Substitutions in a nanobody designed against an NtrC family response regulator

The starting design was a 115-residue nanobody that sat against a mostly helical surface of a DNA-binding NtrC family response regulator. All structures and statements about binding here come from computation, and none from experiment.

Target sequence: MLIGSARLSRTDENAITMSYNFQGKQILVLEDDALLAMDMEDFLSDLGVNVVGPVSHIGAALEKINATDLDGAVIDLNLRGELSFPVIEELKAANIPFVICSGYAEIPGVRAQLDGLTVVSKPCDFDNLSHVLANEFLLTN

Starting nanobody: QLQLVESGGGLVQAGGSMRLSCAASRNDGIMYMGWHRQAPGKQRELVAKIVIVIPVTADSVKGRFTISRDNTKNTVYLQMNSLKVEDTAVYYCAAKLMGESPIYWGQGTQVTVSS

Modelled complex:
């Protein structure tokens, strides 16, 4: 039975498939680079996300967090030299899951403040970002 | 310029299976690749796509159709199981590039499901 006209070619993969469902999720994007913000918005929108923003400044992000029932956030750490920790603290307080994009991974004081947080190194690889977003938002759904 | 080469398709009995494939002429800068279909007298509709690495599948085919990508990431496959007569359509490979609005289309391949 196993070989011949009815061959079994089943790989021994883990059969537990997590269903990624971004459809209708309200996700904040904080990014000050206009081209990257557009790419991020296009990416999330093609997944079915309702993108909140994109916004480019801490104040605008805080307004969106206060005004919107967010399901998640993608946060740029460095906004023209201003670090987005006030946004990060507000997201934590609101129990909103989030992912940080950072090019400052090896700065000692900043690295300590990022300990325990989900960080994606810049330049953002969308393949890696896709997996990180799926895991972060799926686990907290 | 992006070119899409489809293969697969043809005639299959209801309840059967079929696999479509689509190869892109390049795989850098692609936001998504996937499949739409157009049945006679109907509008073209999304069947499934992979956005970067995340599959998005239309409700009408969930559980029966699976989209996947090969390791080179320039070819996508649509595995169609438990086919119904209602799945009869021309299936078009589609792709969208990052930073661009236009969708690139393949030539289409006929899938005919007989009862």
């Amino acid at each position: 039975m196993l070989i011949g006209s009815a061959r079994l070619s089943r790989t021994d993969e883990n059969a537990i498939t997590m269903s990624y469902n971004f459809q209708g999720k309200q996700i904040l994007v904080l990014e000050d680079d206009a081209l990257l913000a557009m790419d991020m918005e296009d990416f999330l929108s093609d997944l079915g996300v309702n993108v909140v923003g994109p916004v480019s400044h801490i104040g605008a992000a805080l307004e969106k967090i206060n005004a919107t029932d967010l399901d998640g956030a993608v946060i740029d750490l460095n906004l023209r030299g201003e670090l987005s920790f006030p946004v990060i603290e507000e997201l934590k307080a609101a129990n909103i899951p989030f992912v940080i994009c950072s090019g400052y991974a090896e700065i000692p004081g900043v690295r300590a403040q990022l300990d325990g947080l989900t960080v994606v190194s810049k330049p953002c690889d969308f393949d890696n970002l896709s997996h990180v977003l799926a895991n972060e938002f799926l686990l907290t759904n | 310029q992006l070119q899409l080469v489809e293969s697969g398709g043809g005639l299959v009995q209801a309840g059967g299976s079929m696999r479509l494939s689509c190869a892109a002429s390049r795989n850098d800068g692609i936001m998504y690749m996937g499949w739409h279909r157009q049945a006679p007298g109907k509008q073209r509709e999304l069947v499934a796509k992979i956005v970067i690495v995340i599959p998005v599948t239309a409700d009408s085919v969930k559980g029966r159709f699976t989209i996947s990508r090969d390791n080179t990431k320039n070819t996508v496959y649509l595995q169609m199981n438990s086919l119904k007569v209602e799945d009869t359509a021309v299936y078009y490979c589609a792709a969208k590039l990052m930073g661009e609005s236009p969708i690139y289309w393949g030539q289409g391949t006929q899938v005919t499901v007989s009862s």

Numbering is sequential along each chain and follows no antibody scheme. The nanobody's CDR2 lay across a hydrophobic patch that included target Phe43, Leu47 and Phe126, with Met31 of CDR1 and Met98 of CDR3 alongside. Nanobody Lys49 and Lys96 formed salt bridges with target Asp46, and framework Lys73 paired with target Asp127. Each candidate carried substitutions in the nanobody and was compared with the template, meaning the best design up to that point.

1. The first candidate had leucine in place of Val51, a CDR2 residue that rested against target Phe43, Asp46 and Leu47. The result was a large predicted loss. No reliable bound pose emerged, but the longer side chain may have crowded a closely fitted site.

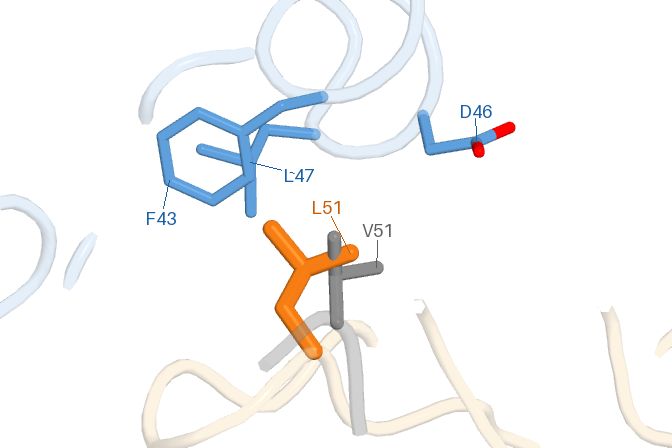
Leucine (orange) in place of Val51 (gray), overlaid on the template's pose, with target Phe43, Asp46 and Leu47 in blue. Throughout, dashed lines are the polar contacts of just the one model drawn; the text counts only contacts that most of the models share.

2. Valine in place of Met31 was paired with proline in place of Gly99. The methionine had touched target Asp42 and Phe43, while the CDR3 glycine only grazed Asp39. The pair was computed to be strongly unfavorable, with no dependable pose. Valine may have lacked reach, or proline may have distorted the loop.

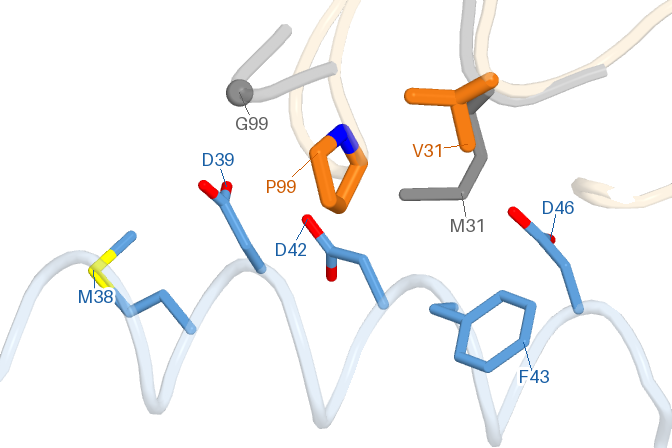
Valine at 31 and proline at 99, laid onto the template's pose near target Asp39, Asp42 and Phe43.

3. In CDR3, tyrosine went in place of Lys96, a partner of target Asp46, and valine in place of Met98, which contacted target Phe126. This was predicted to impair binding severely. The new contacts were uncertain. Losing the salt bridge is a plausible cause, although neither substitution was tested alone.

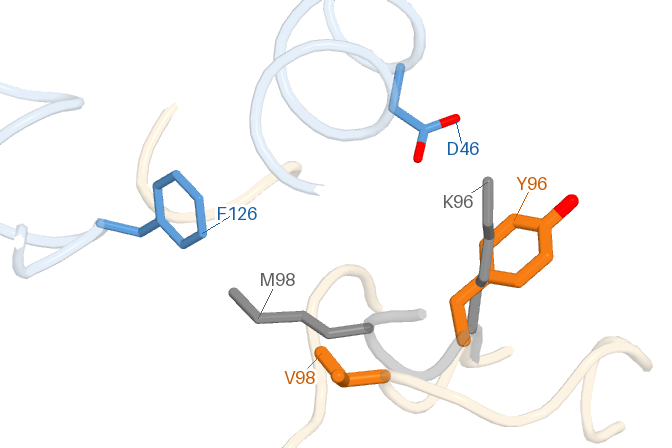
Tyrosine at 96 and valine at 98, overlaid on the template's pose with target Asp46 and Phe126.

4. Tyrosine in place of Lys49 changed the CDR2 partner of target Asp46. A large predicted loss followed, and the nanobody could not be placed with confidence. Since tyrosine is bulky and neutral, this single substitution suggests that the site needed a flexible, positively charged side chain.

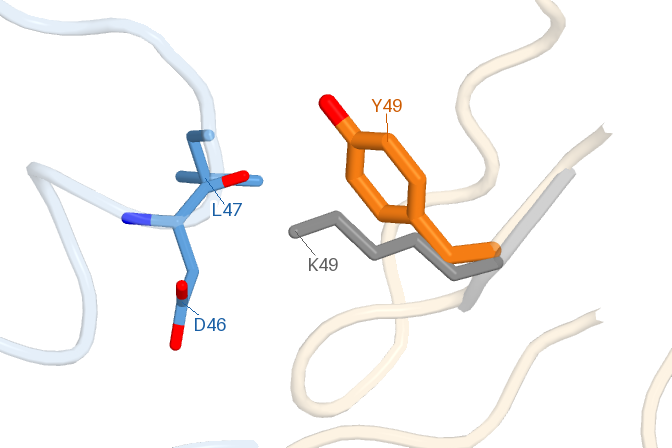
Tyrosine in place of Lys49, laid onto the template's pose beside target Asp46 and Leu47.

5. This candidate combined valine in place of Met31 with asparagine in place of Val51, changing two residues that leaned on target Phe43. Predicted binding fell sharply, leaving no trustworthy pose. A polar amide would probably sit poorly against Phe43 and Leu47, though the valine may also have contributed.

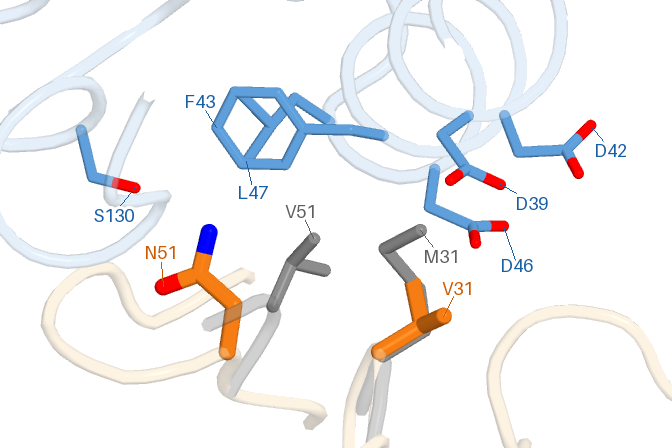
Asparagine at 51 and valine at 31, overlaid on the template's pose near target Asp42, Phe43, Asp46 and Leu47.

6. Lysine in place of Tyr32 and valine in place of Lys96 altered a packing contact and a salt bridge, both with target Asp46. The combination was computed to be highly unfavorable. Its geometry was unresolved, but a new charge in CDR1 apparently could not make up for the ring and the original lysine.

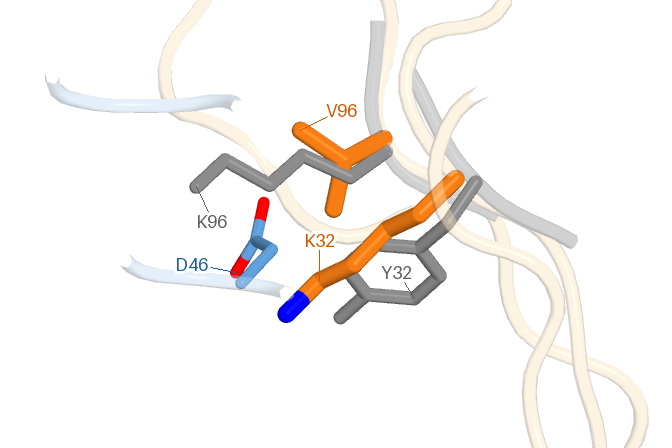
Lysine at 32 and valine at 96, laid onto the template's pose around target Asp46.

7. Serine was put in place of Ile54, which reached from CDR2 to target Tyr20, Phe22, Leu47 and Ser130. This gave a predicted loss and an uncertain pose. A small hydroxyl side chain presumably covered that largely nonpolar surface less well.

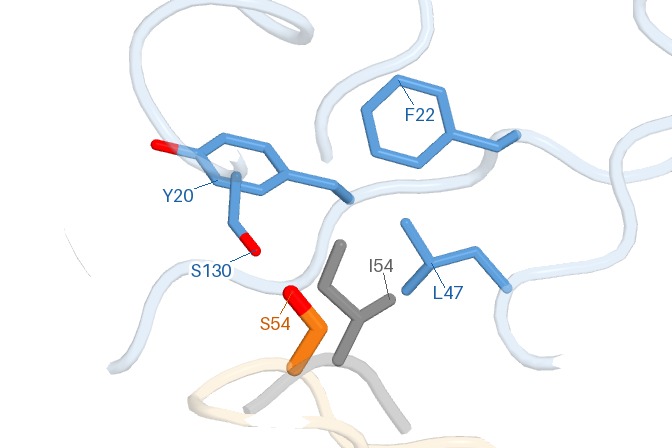
Serine in place of Ile54, with target Tyr20, Phe22, Leu47 and Ser130.

8. Next came leucine in place of Tyr32, which lay against target Asp46, and arginine in place of Gly99, which brushed target Asp39. Together they were predicted to impair binding. Without a reliable pose, the contacts could not show which substitution was responsible.

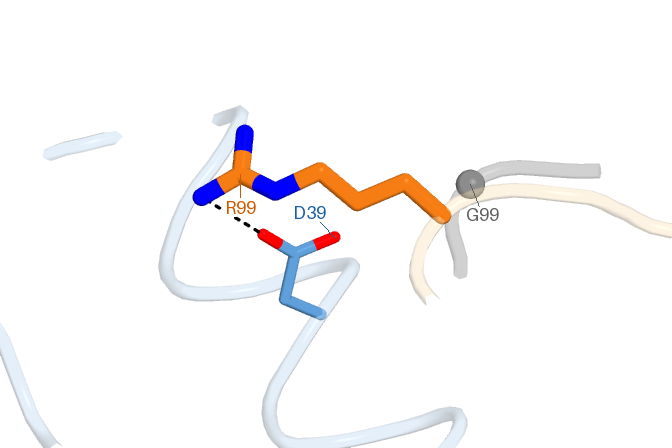
Arginine in place of Gly99, with target Asp39.

9. Glycine in place of Val53 removed the CDR2 side chain that met target His131. The change was computed to be unfavorable, and no clear binding mode was found. Glycine may have given up the contact while also loosening the loop.

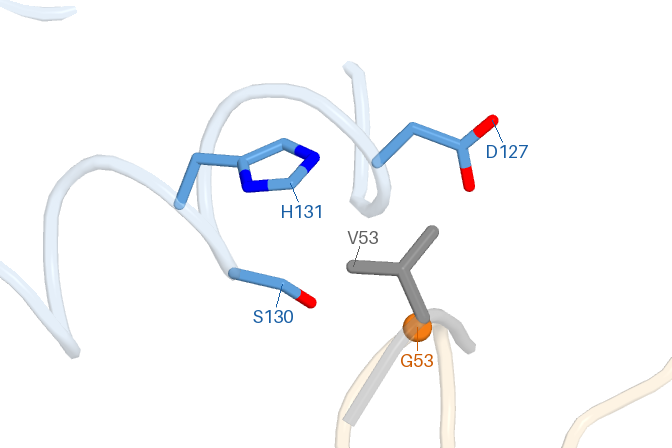
Glycine in place of Val53, overlaid on the template's pose with target Asp127, Ser130 and His131.

10. Phenylalanine in place of Tyr32 accompanied alanine in place of Val51. Both old residues touched target Asp46, and the valine also met Phe43 and Leu47. The predicted loss was large and the pose doubtful. Alanine may have left a cavity, although the missing tyrosine hydroxyl cannot be ruled out as a cause.

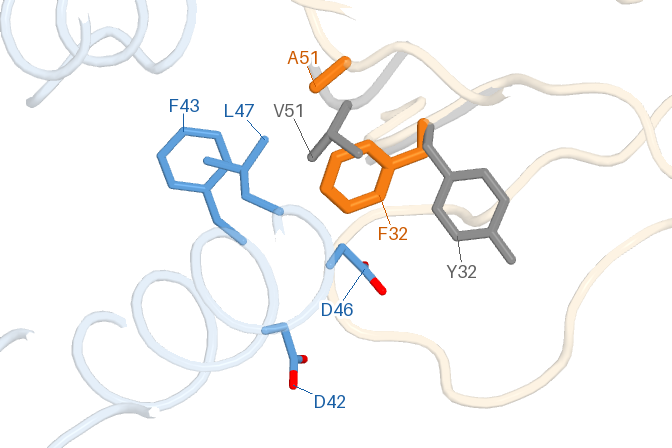
Alanine at 51 and phenylalanine at 32, laid onto the template's pose near target Phe43, Asp46 and Leu47.

11. Glycine in place of Val51, over target Phe43, Asp46 and Leu47, was tried with isoleucine in place of Gly99, at the edge of Asp39. Binding was predicted to suffer badly. No firm contacts could be assigned, but the result fitted the earlier signs that position 51 needed valine's size and shape.

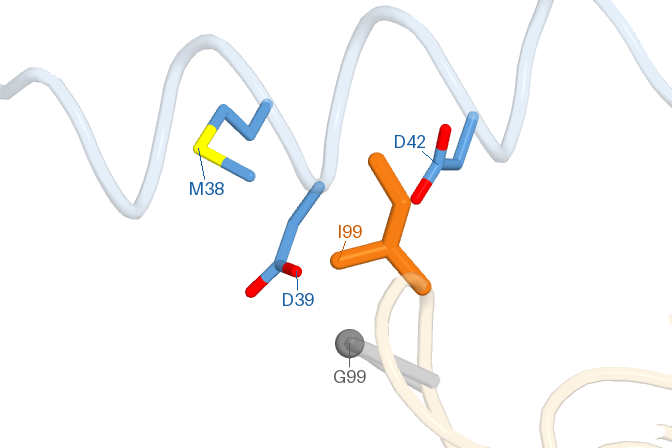
Isoleucine in place of Gly99, overlaid on the template's pose with target Met38, Asp39 and Asp42.

12. Tyrosine went in place of both Val53, which touched target His131, and Thr57, which had no consistent target contact. The outcome was a predicted loss. The rings may have been too bulky for this stretch of CDR2, but the pose was too uncertain to tell.

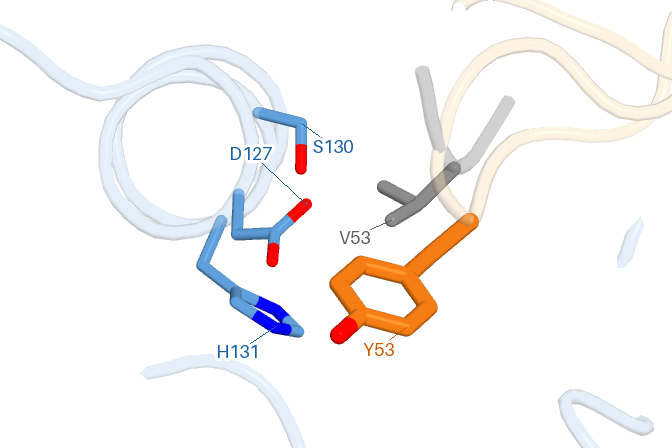
Tyrosine in place of Val53, with target Asp127, Ser130 and His131.

13. This candidate had tyrosine in place of Met31, next to target Asp42 and Phe43, and glutamate in place of Val56, next to target Leu47. It was computed to be unfavorable and lacked a convincing pose. Either a rigid ring at 31 or a negative charge facing a hydrophobic residue could account for that.

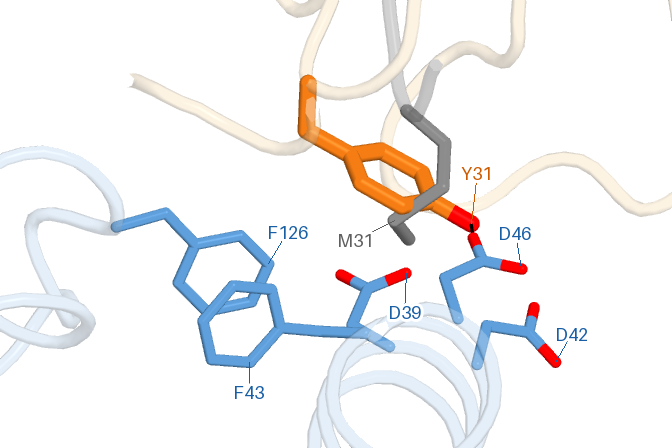
Tyrosine in place of Met31, with target Asp42, Phe43 and Phe126.

14. Arginine in place of Gly99, which had scarcely reached target Asp39, was tested alone. It gave a predicted gain and became the template. The arginine lay against Asp39 and formed a salt bridge with it, the likely source of the benefit. By inference, leucine at 32 was the liability in candidate 8.

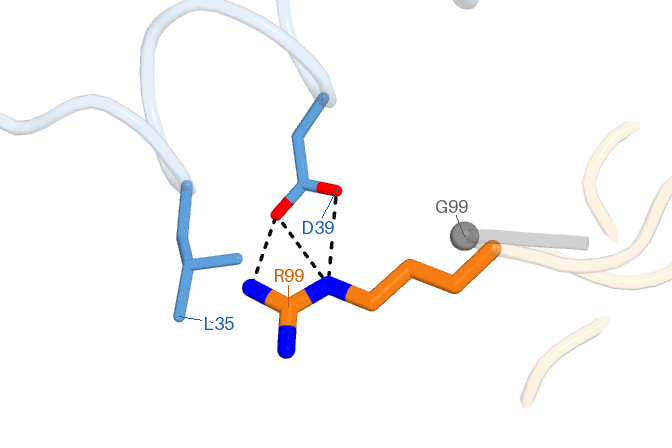
Arginine in place of Gly99, with target Leu35 and Asp39.

15. The Arg99 template received tryptophan in place of Tyr32, which contacted target Asp46, and serine in place of Val53, which contacted target His131. The pair was predicted to improve binding, and both were carried forward. Tryptophan kept the packing against Asp46, while serine hydrogen-bonded to target Asp127 and Ser130. A hydroxyl plausibly suited this polar spot in a way that glycine could not, but the two substitutions were never separated.

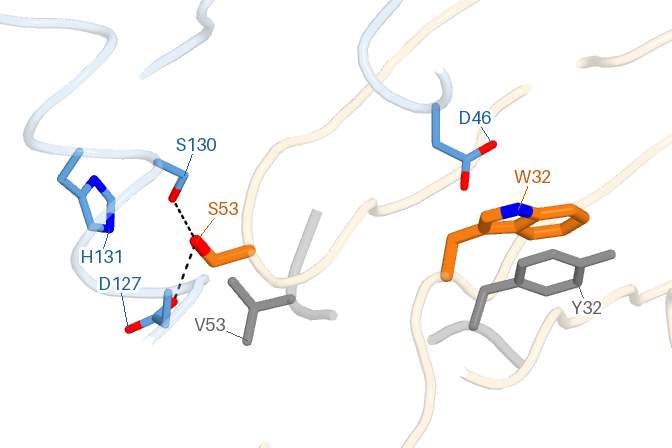
Serine at 53 and tryptophan at 32, with target Asp46, Asp127, Ser130 and His131.

16. Glycine in place of Ile52 was combined with isoleucine in place of Met98. Both old residues touched target Phe126, and Ile52 also met Phe43 and Asp127. The candidate was computed to be favorable and became the template. Gly52 made only glancing contact, and Ile98 stayed against Phe126. Nanobody Met31 now reached Phe126 too, while Ser53 packed against Asp127 and shifted its hydrogen bond to that residue's backbone. Removing bulk may have let the neighbors settle closer, though Ile98 could share the credit.

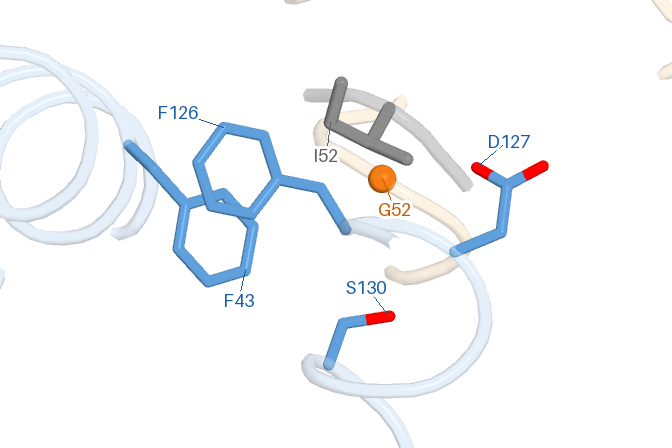
Glycine in place of Ile52, with target Phe43, Phe126, Asp127 and Ser130.

17. Tryptophan in place of Met31, by then touching target Asp42, Phe43 and Phe126, came with leucine in place of Val56, which touched target Leu47. This brought a large predicted loss, so the template was kept. There was no reliable pose, but both substitutions added bulk, making crowding a reasonable guess.

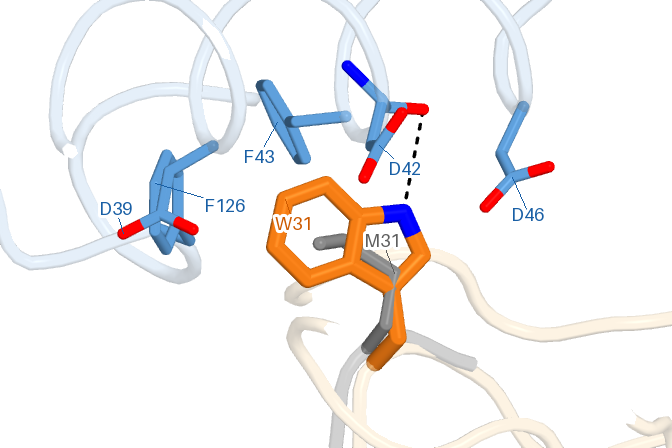
Tryptophan in place of Met31, with target Asp42, Phe43 and Phe126.

The best design was candidate 16, a large predicted gain over the start. It carried Trp32, Gly52, Ser53, Ile98 and Arg99. In its confidently modelled interface, Trp32 also hydrogen-bonded to target Asp46, and framework Arg69 joined Lys73 at target Asp127.

Final nanobody: QLQLVESGGGLVQAGGSMRLSCAASRNDGIMWMGWHRQAPGKQRELVAKIVGSIPVTADSVKGRFTISRDNTKNTVYLQMNSLKVEDTAVYYCAAKLIRESPIYWGQGTQVTVSS

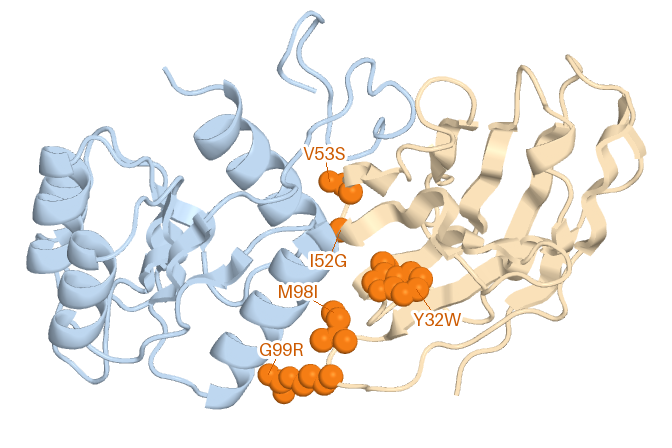
The whole final complex, with the target pale blue, the nanobody pale orange and side chains that differ from the start as orange spheres.

Against this target, the predictions favored closely fitted hydrophobic side chains together with positive charges facing the aspartates. The nanobody's nonpolar contacts came from flexible Met31 and branched Val51, Ile54, Val56 and Ile98, which covered target Tyr20, Phe22, Phe43, Leu47 and Phe126. The charge pairs were Lys49 and Lys96 with target Asp46, Arg99 with Asp39, and Arg69 and Lys73 with Asp127. On the evidence of paired substitutions, the predictions also favored an aromatic hydrogen-bond donor at 32, a small polar residue at 53 and minimal bulk at 52.

The clearest things to avoid, each a predicted loss on its own, were leucine at 51, tyrosine at 49, serine at 54 and glycine at 53. Every candidate that replaced Met31, Val56 or Lys96 was also computed to be unfavorable, though always with a second substitution present.